# Shaping a nanobody against a Rap1a immunity protein domain

The target is a Rap1a immunity protein domain-containing protein from Methylocystis echinoides. The site of interest combines a helix near its C-terminus with the adjoining loops.

Target sequence: MVTRRRSSLAFALATALILCSGEAFSEDVFNGNRMYNLCTTGKSNPAVKSHATTYVSGVLNTLQLVQSSKSFPKLVCLPDGVTYEQAVDIFCKYLEQNPEQRSKNSAILIVASLARAFPCPN

Starting nanobody (121 residues): QVQLQESGGGLVQPGGSLRLSCAASGRIKETLSSSWFRQAPGKEREFVATAFFDGTTTFYADSVQGRFTVSRDNAKNTVYLQMNSLKPEDTAVYYCAIFGVGYSNYLELYWGQGTQVTVSS

The two are predicted to dock like this:
Amino acid sequence: MVTRRRSSLAFALATALILCSGEAFSEDVFNGNRMYNLCTTGKSNPAVKSHATTYVSGVLNTLQLVQSSKSFPKLVCLPDGVTYEQAVDIFCKYLEQNPEQRSKNSAILIVASLARAFPCPN
Amino acid sequence: QVQLQESGGGLVQPGGSLRLSCAASGRIKETLSSSWFRQAPGKEREFVATAFFDGTTTFYADSVQGRFTVSRDNAKNTVYLQMNSLKPEDTAVYYCAIFGVGYSNYLELYWGQGTQVTVSS
Repeated sequence: MVTRRRSSLAFALATALILCSGEAFSEDVFNGNRMYNLCTTGKSNPAVKSHATTYVSGVLNTLQLVQSSKSFPKLVCLPDGVTYEQAVDIFCKYLEQNPEQRSKNSAILIVASLARAFPCPN
Repeated sequence: QVQLQESGGGLVQPGGSLRLSCAASGRIKETLSSSWFRQAPGKEREFVATAFFDGTTTFYADSVQGRFTVSRDNAKNTVYLQMNSLKPEDTAVYYCAIFGVGYSNYLELYWGQGTQVTVSS
């Protein structure tokens, strides 16, 4: 009789633990800490560097598309000759120099770091 | 659902000053930037100023550089536009826009409803 009550409580506790773990791990998964790991690992691993470059280029390509609208602020103005690899280097340097910011959303940090490096003309 | 509301508009004489405020009526979890736009009658909406979340990175349209200052109060999640040395050509409806992450977990651009600024004698 005690065994049946303990089994019910264990099932309910296990269910609650699974839900809490899933919710906690699903939020803010791709932040500056994750990208900093790609920055450091990518120094010696070309596949990881390619992942970081692909992510950064995706964010910048999307920004360039939406910035072409007159209803969207121009935040980043890339000069001719800037490569996506150079953009990744700037972003990774920003992450290295600003550890207190790494918990922020990765796209926010990419845009902010490149807006400082490549501001739009007045 | 995030909604923005501007305040602080009104009628002012040339050379005067106004301070606009923009408040959100919803949760924005992270802010990348806050911007001001304006639209005069019969004209397209134009960029005025942007402030980034760091509080120091700012951009201004040439027509307002040196006269307008954009700022944020991160504790209040409020953005401000201090407008000094106002000119008749500054007459417009001013719109706040916040680029950030809300409940959707996507980076989105949220718009305010607008506030009228009129500069005339």

Every structure and outcome here comes from prediction, and none from experiment. Residues are numbered sequentially along each chain, not by an antibody scheme. Each edit is made to the nanobody that is the running best at that point. The starting design has no reliable placement on the target, so its contacts cannot be assigned.

## 1. V101P

Proline replaces V101 in CDR3, a residue with no assignable partner. The edit may make the binder less potent than the running best, and is dropped. The complex stays uncertain; proline restricts the backbone and removes an amide hydrogen, which this loop may tolerate poorly.

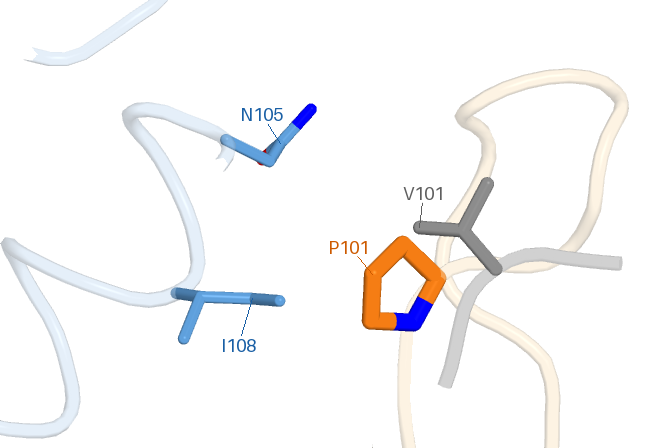
V101P near target N105 and I108, with the old side chain gray, the new one orange and target residues blue. Here and below, any dashes link polar atoms that lie close in one sampled model; a bond that most other predictions lack is treated as absent in the text.

## 2. F52Q

In CDR2, F52, whose contacts are undefined, becomes glutamine. The predicted hold on the target loosens, so phenylalanine stays. No dependable placement emerges, though a polar amide may be a poor substitute for a hydrophobic group here.

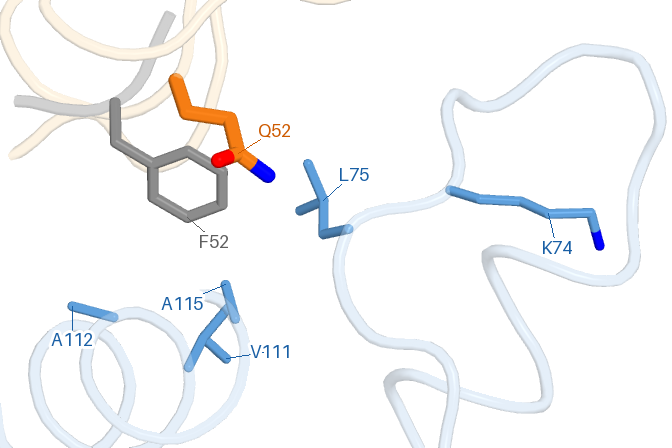
F52Q with target K74, L75, V111, A112 and A115.

## 3. S33E

S33 in CDR1, also without known contacts, becomes the longer, negatively charged glutamate. This variant is predicted to bind worse and is discarded. Its position on the target is unresolved, so size and charge cannot be separated as causes.

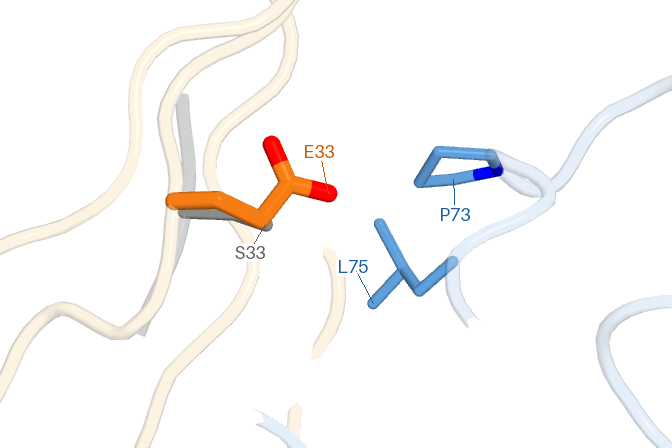
S33E beside target P73 and L75.

## 4. S35K

Lysine replaces S35 at the end of CDR1, where no partner is established. The modelled interaction loses strength against the running best, and serine remains. There are no trustworthy contacts to explain this, although a long, charged chain may be hard to accommodate.

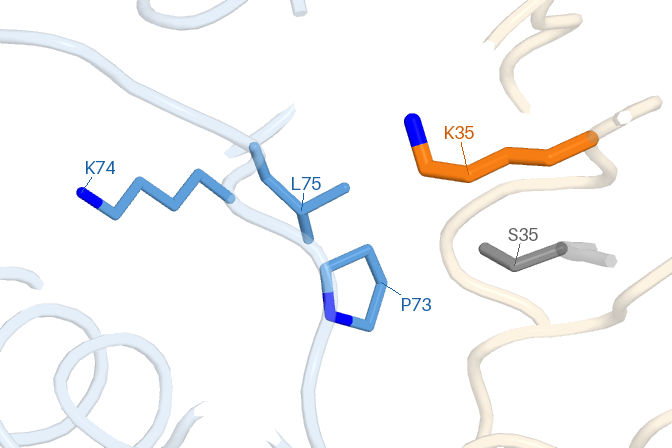
S35K with target P73, K74 and L75.

## 5. S33I

S33, still unplaced against the target, now becomes a branched, hydrophobic isoleucine. In silico, affinity declines, and the edit is dropped. The binder again fails to settle. Since glutamate also loses here, added bulk is a plausible common cause.

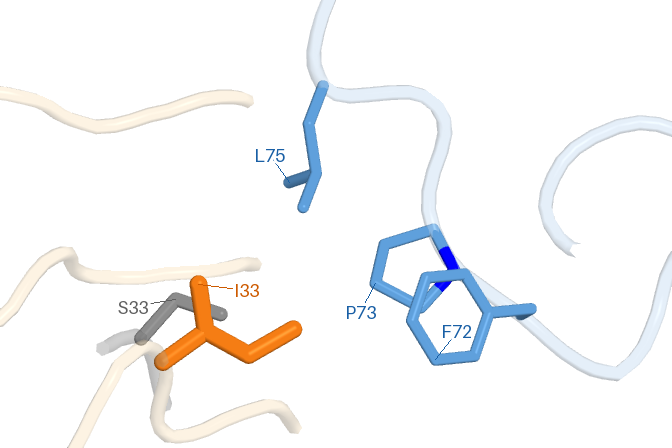
S33I near target F72, P73 and L75.

## 6. F99Y

This edit adds a hydroxyl to F99 in CDR3, a ring with no defined partner so far. The variant is probably a weaker binder than the running best, so F99 stays. The docking remains uncertain, but a hydroxyl could be costly if buried without a hydrogen bond.

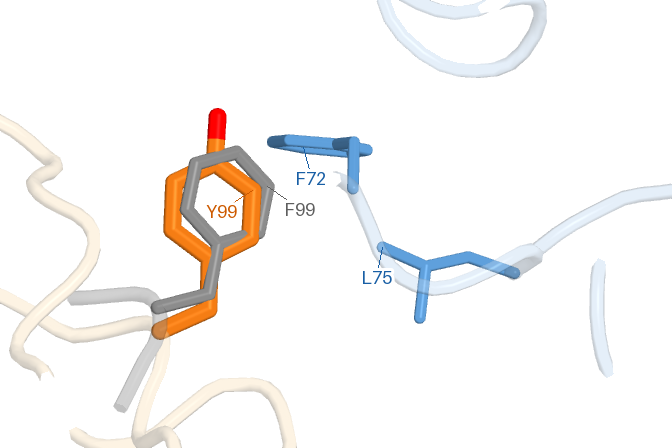
F99Y beside target F72 and L75.

## 7. T57Y

T57 in CDR2, with no assignable contacts, gives way to a much larger tyrosine. The change may reduce potency and is not kept. Without a credible arrangement of the two proteins, the cause remains open.

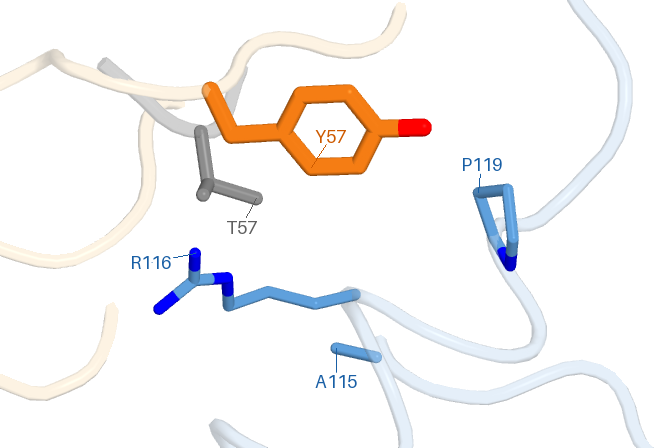
T57Y with target A115, R116 and P119.

## 8. F52Y

F52, its partners still unknown, becomes tyrosine, which keeps the ring and adds a polar tip. The computed grip on the target weakens, and the edit is set aside. No clear binding mode appears; as with glutamine, polarity may be unwelcome.

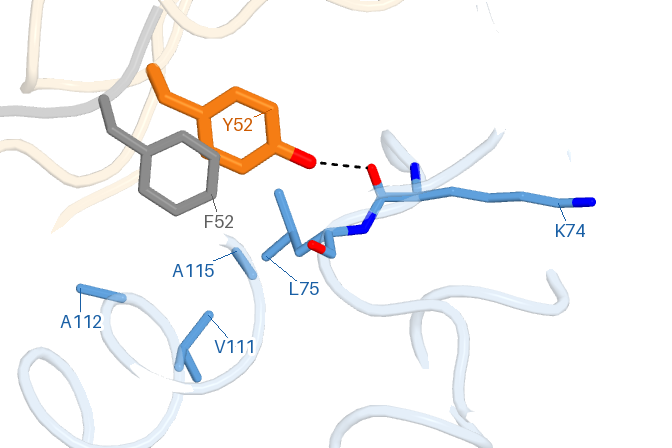
F52Y among target K74, L75, V111, A112 and A115.

## 9. F52W

The same unplaced F52 becomes tryptophan, enlarging the aromatic surface. The prediction is for worse binding, so this variant also goes. The complex is still ill defined, but the result suggests that a larger ring is not what this position needs.

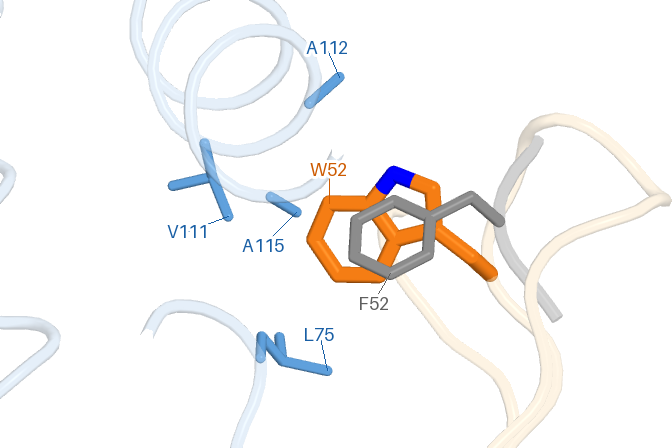
F52W among target L75, V111, A112 and A115.

## 10. T56V

T56 in CDR2 has no established contacts, and valine swaps its hydroxyl for a methyl while keeping its shape. The predicted interaction gains strength, and T56V becomes the running best.

The binder now has a placement that can be read, yet V56 makes no consistent contact with the target. Contacts therefore do not explain the gain, which may come indirectly through the conformation of CDR2.

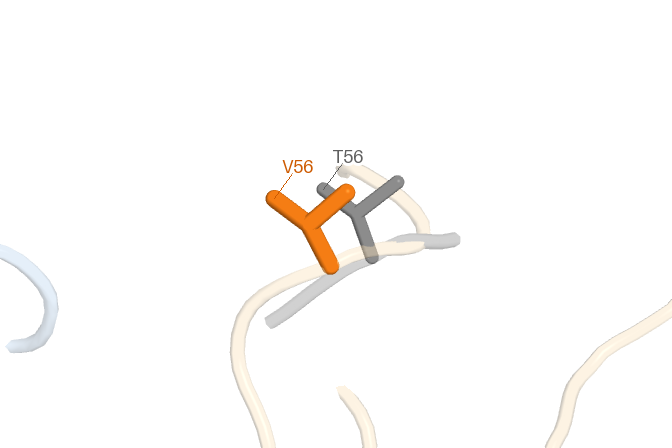
T56V, with no target residue close enough to be drawn.

## 11. S33F

In the running best, binder S33 just grazes target L75. With phenylalanine in its place, computed affinity falls, and serine is retained. The binder loses its defined placement, perhaps because the gap beside L75 is too narrow for a ring.

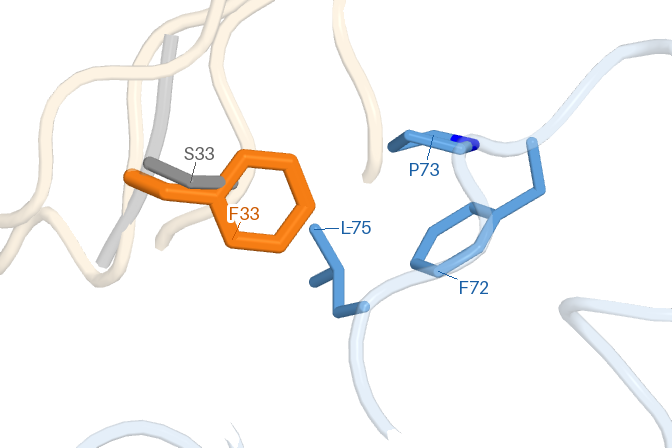
S33F near target F72, P73 and L75.

## 12. L32V

Binder L32 in CDR1 lies against I108, V111 and A112 on the target helix, and valine shortens it by a carbon. This variant is probably a far weaker binder, and is dropped. The docking becomes unreliable. Valine, which branches next to the backbone, likely cannot cover this hydrophobic patch as leucine does.

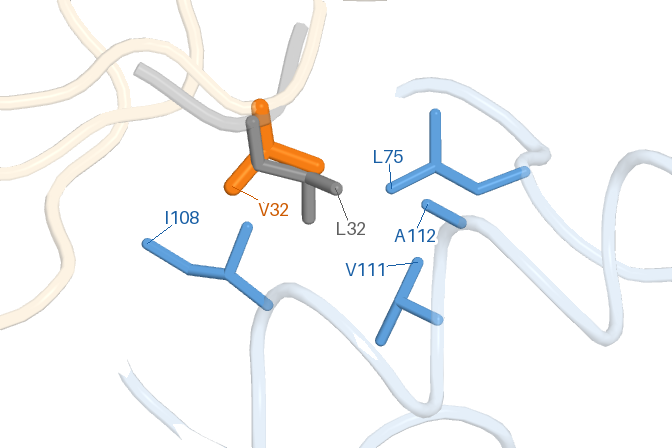
L32V facing target L75, I108, V111 and A112.

## 13. S33L

Leucine replaces binder S33, which only brushes target L75. The edit may leave the binder less potent, and is not carried forward. The placement is lost again. Glutamate, isoleucine, phenylalanine and leucine differ in chemistry but are all larger than serine, which points to limited room.

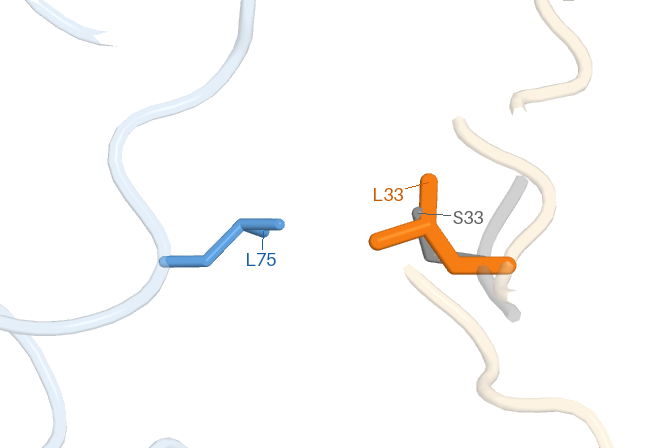
S33L beside target L75.

## 14. F52L

Binder F52 now rests against target L75, A112 and A115, and leucine replaces its ring with a smaller aliphatic group. The modelled hold tightens, so F52L joins T56V in the running best.

L52 sits against A112 alone, so the gain does not come from touching more of the target. Alanines leave the helix surface shallow, and a compact hydrophobe may let CDR2 seat more comfortably there. That would fit the earlier losses with larger rings and glutamine, although those came before T56V.

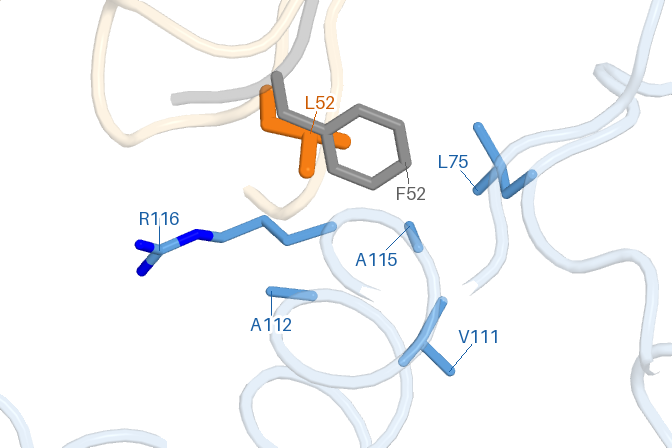
F52L with target L75, V111, A112, A115 and R116.

## 15. L32I

Binder L32, still against target I108, V111 and A112, becomes its isomer isoleucine. Predicted binding is much worse, and leucine stays. The complex loses definition even though side-chain volume is unchanged. Isoleucine and valine both branch at the beta carbon, so leucine's more distant branch is probably what suits this spot.

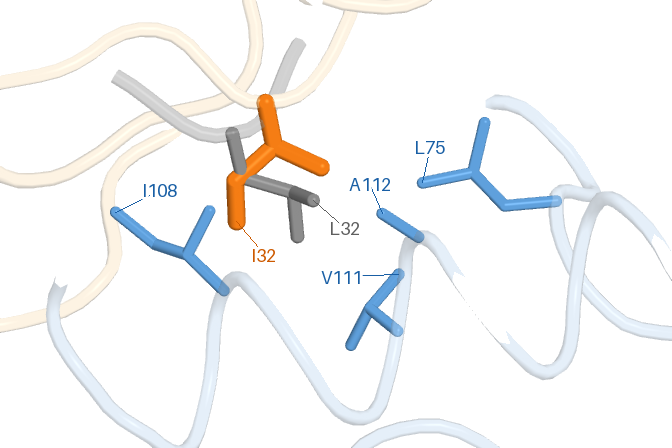
L32I facing target L75, I108, V111 and A112.

## 16. F99G

Binder F99 leans on target F72 and L75, and glycine removes its side chain altogether. The computed interaction loses a great deal of strength, so the edit is discarded. No stable placement survives. The edit likely leaves a hydrophobic gap and may make CDR3 floppier; together with the tyrosine result, it argues for a plain phenyl ring.

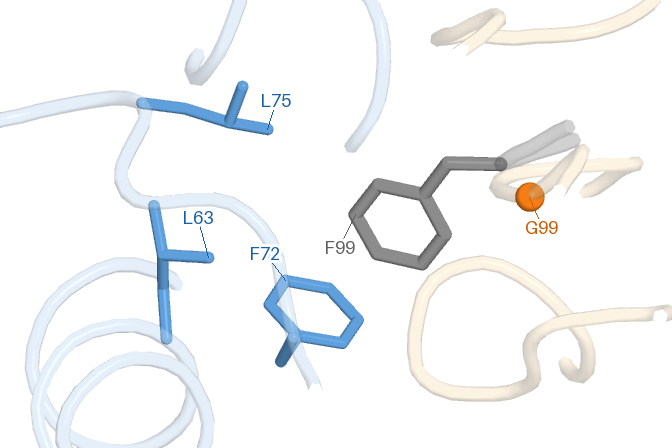
F99G near target L63, F72 and L75.

## 17. V101L

Binder V101 makes only glancing contact with target N105 and I108, and leucine extends it by a carbon. In silico, affinity improves, and V101L is added to the running best. L101 makes firmer contact with N105, in the loop leading into the helix. The extra reach probably closes a gap, which the shorter, constrained proline could not do.

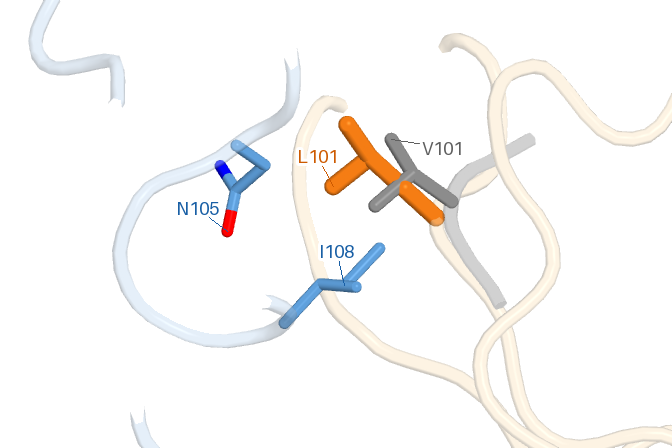
V101L beside target N105 and I108.

## 18. L52I

With V101L in place, binder L52 only skims target L75, A112 and A115. Isoleucine keeps its volume but moves the branch toward the backbone. This variant is probably the stronger binder, and is kept.

I52 settles against both A112 and A115, and binder T57 now meets A115 as well. A compact, beta-branched side chain seems to bring CDR2 more snugly onto the alanines. The same swap that is predicted to be so costly at position 32 helps here, so branching has to be judged site by site.

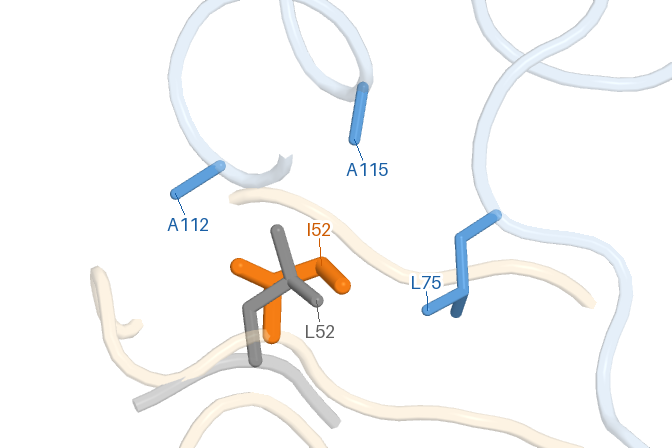
L52I with target L75, A112 and A115.

## The best design and what the target wants

The overall best carries F52I, T56V and V101L. It is predicted to bind far better than the start, though its interface is modelled with only moderate confidence.

Final sequence: QVQLQESGGGLVQPGGSLRLSCAASGRIKETLSSSWFRQAPGKEREFVATAIFDGVTTFYADSVQGRFTVSRDNAKNTVYLQMNSLKPEDTAVYYCAIFGLGYSNYLELYWGQGTQVTVSS

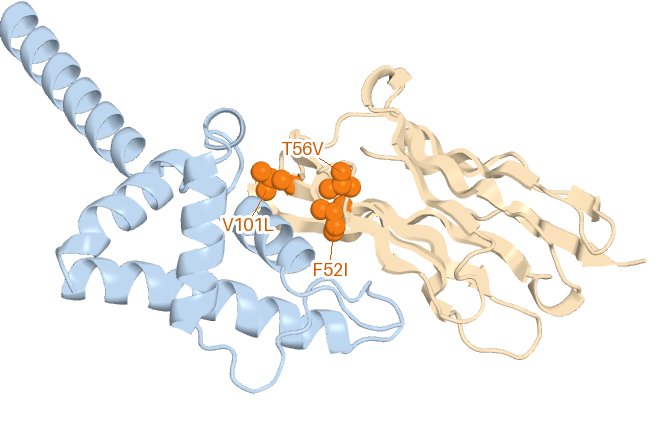
The whole final complex, with the target pale blue, the binder pale orange and the side chains that differ from the start as orange spheres.

The predictions favor closely fitted hydrophobic side chains along the target helix. Binder L32 covers I108 and V111, while I52 covers A112 and A115. Binder F53 adds contacts with K104, I108 and A112, and L107 with I108. At the approach to the helix, binder L101 meets N105, while E30 lies along K104, N105 and I108 and hydrogen-bonds to the N105 backbone.

A second patch centers on target F72, which meets binder F99, L109 and framework F37. Nearby, binder F37 and W111 touch target S71, and binder F59 lies against target L75 and P119. Polar contacts complete the site: binder D54 and E44 form salt bridges with target R116 and K70, respectively, and the binder's Y60 backbone hydrogen-bonds to target N122. Of the binder residues in these two patches and their rim, only L32, I52, F99 and L101 were varied along with T57, so the roles of the others rest on the model alone.

In the binder, the predictions favor leucine at 32, a compact aliphatic residue at 52, phenylalanine at 99 and leucine's reach at 101. They also favor a small serine at 33 and, for reasons the contacts do not reveal, valine at 56. They weigh against beta-branching at 32, bulk at 33, aromatic or polar groups at 52, and removing or hydroxylating the ring at 99. Lysine at 35, tyrosine at 57 and proline at 101 are also disfavored, though each was tried only before the binder had a defined placement.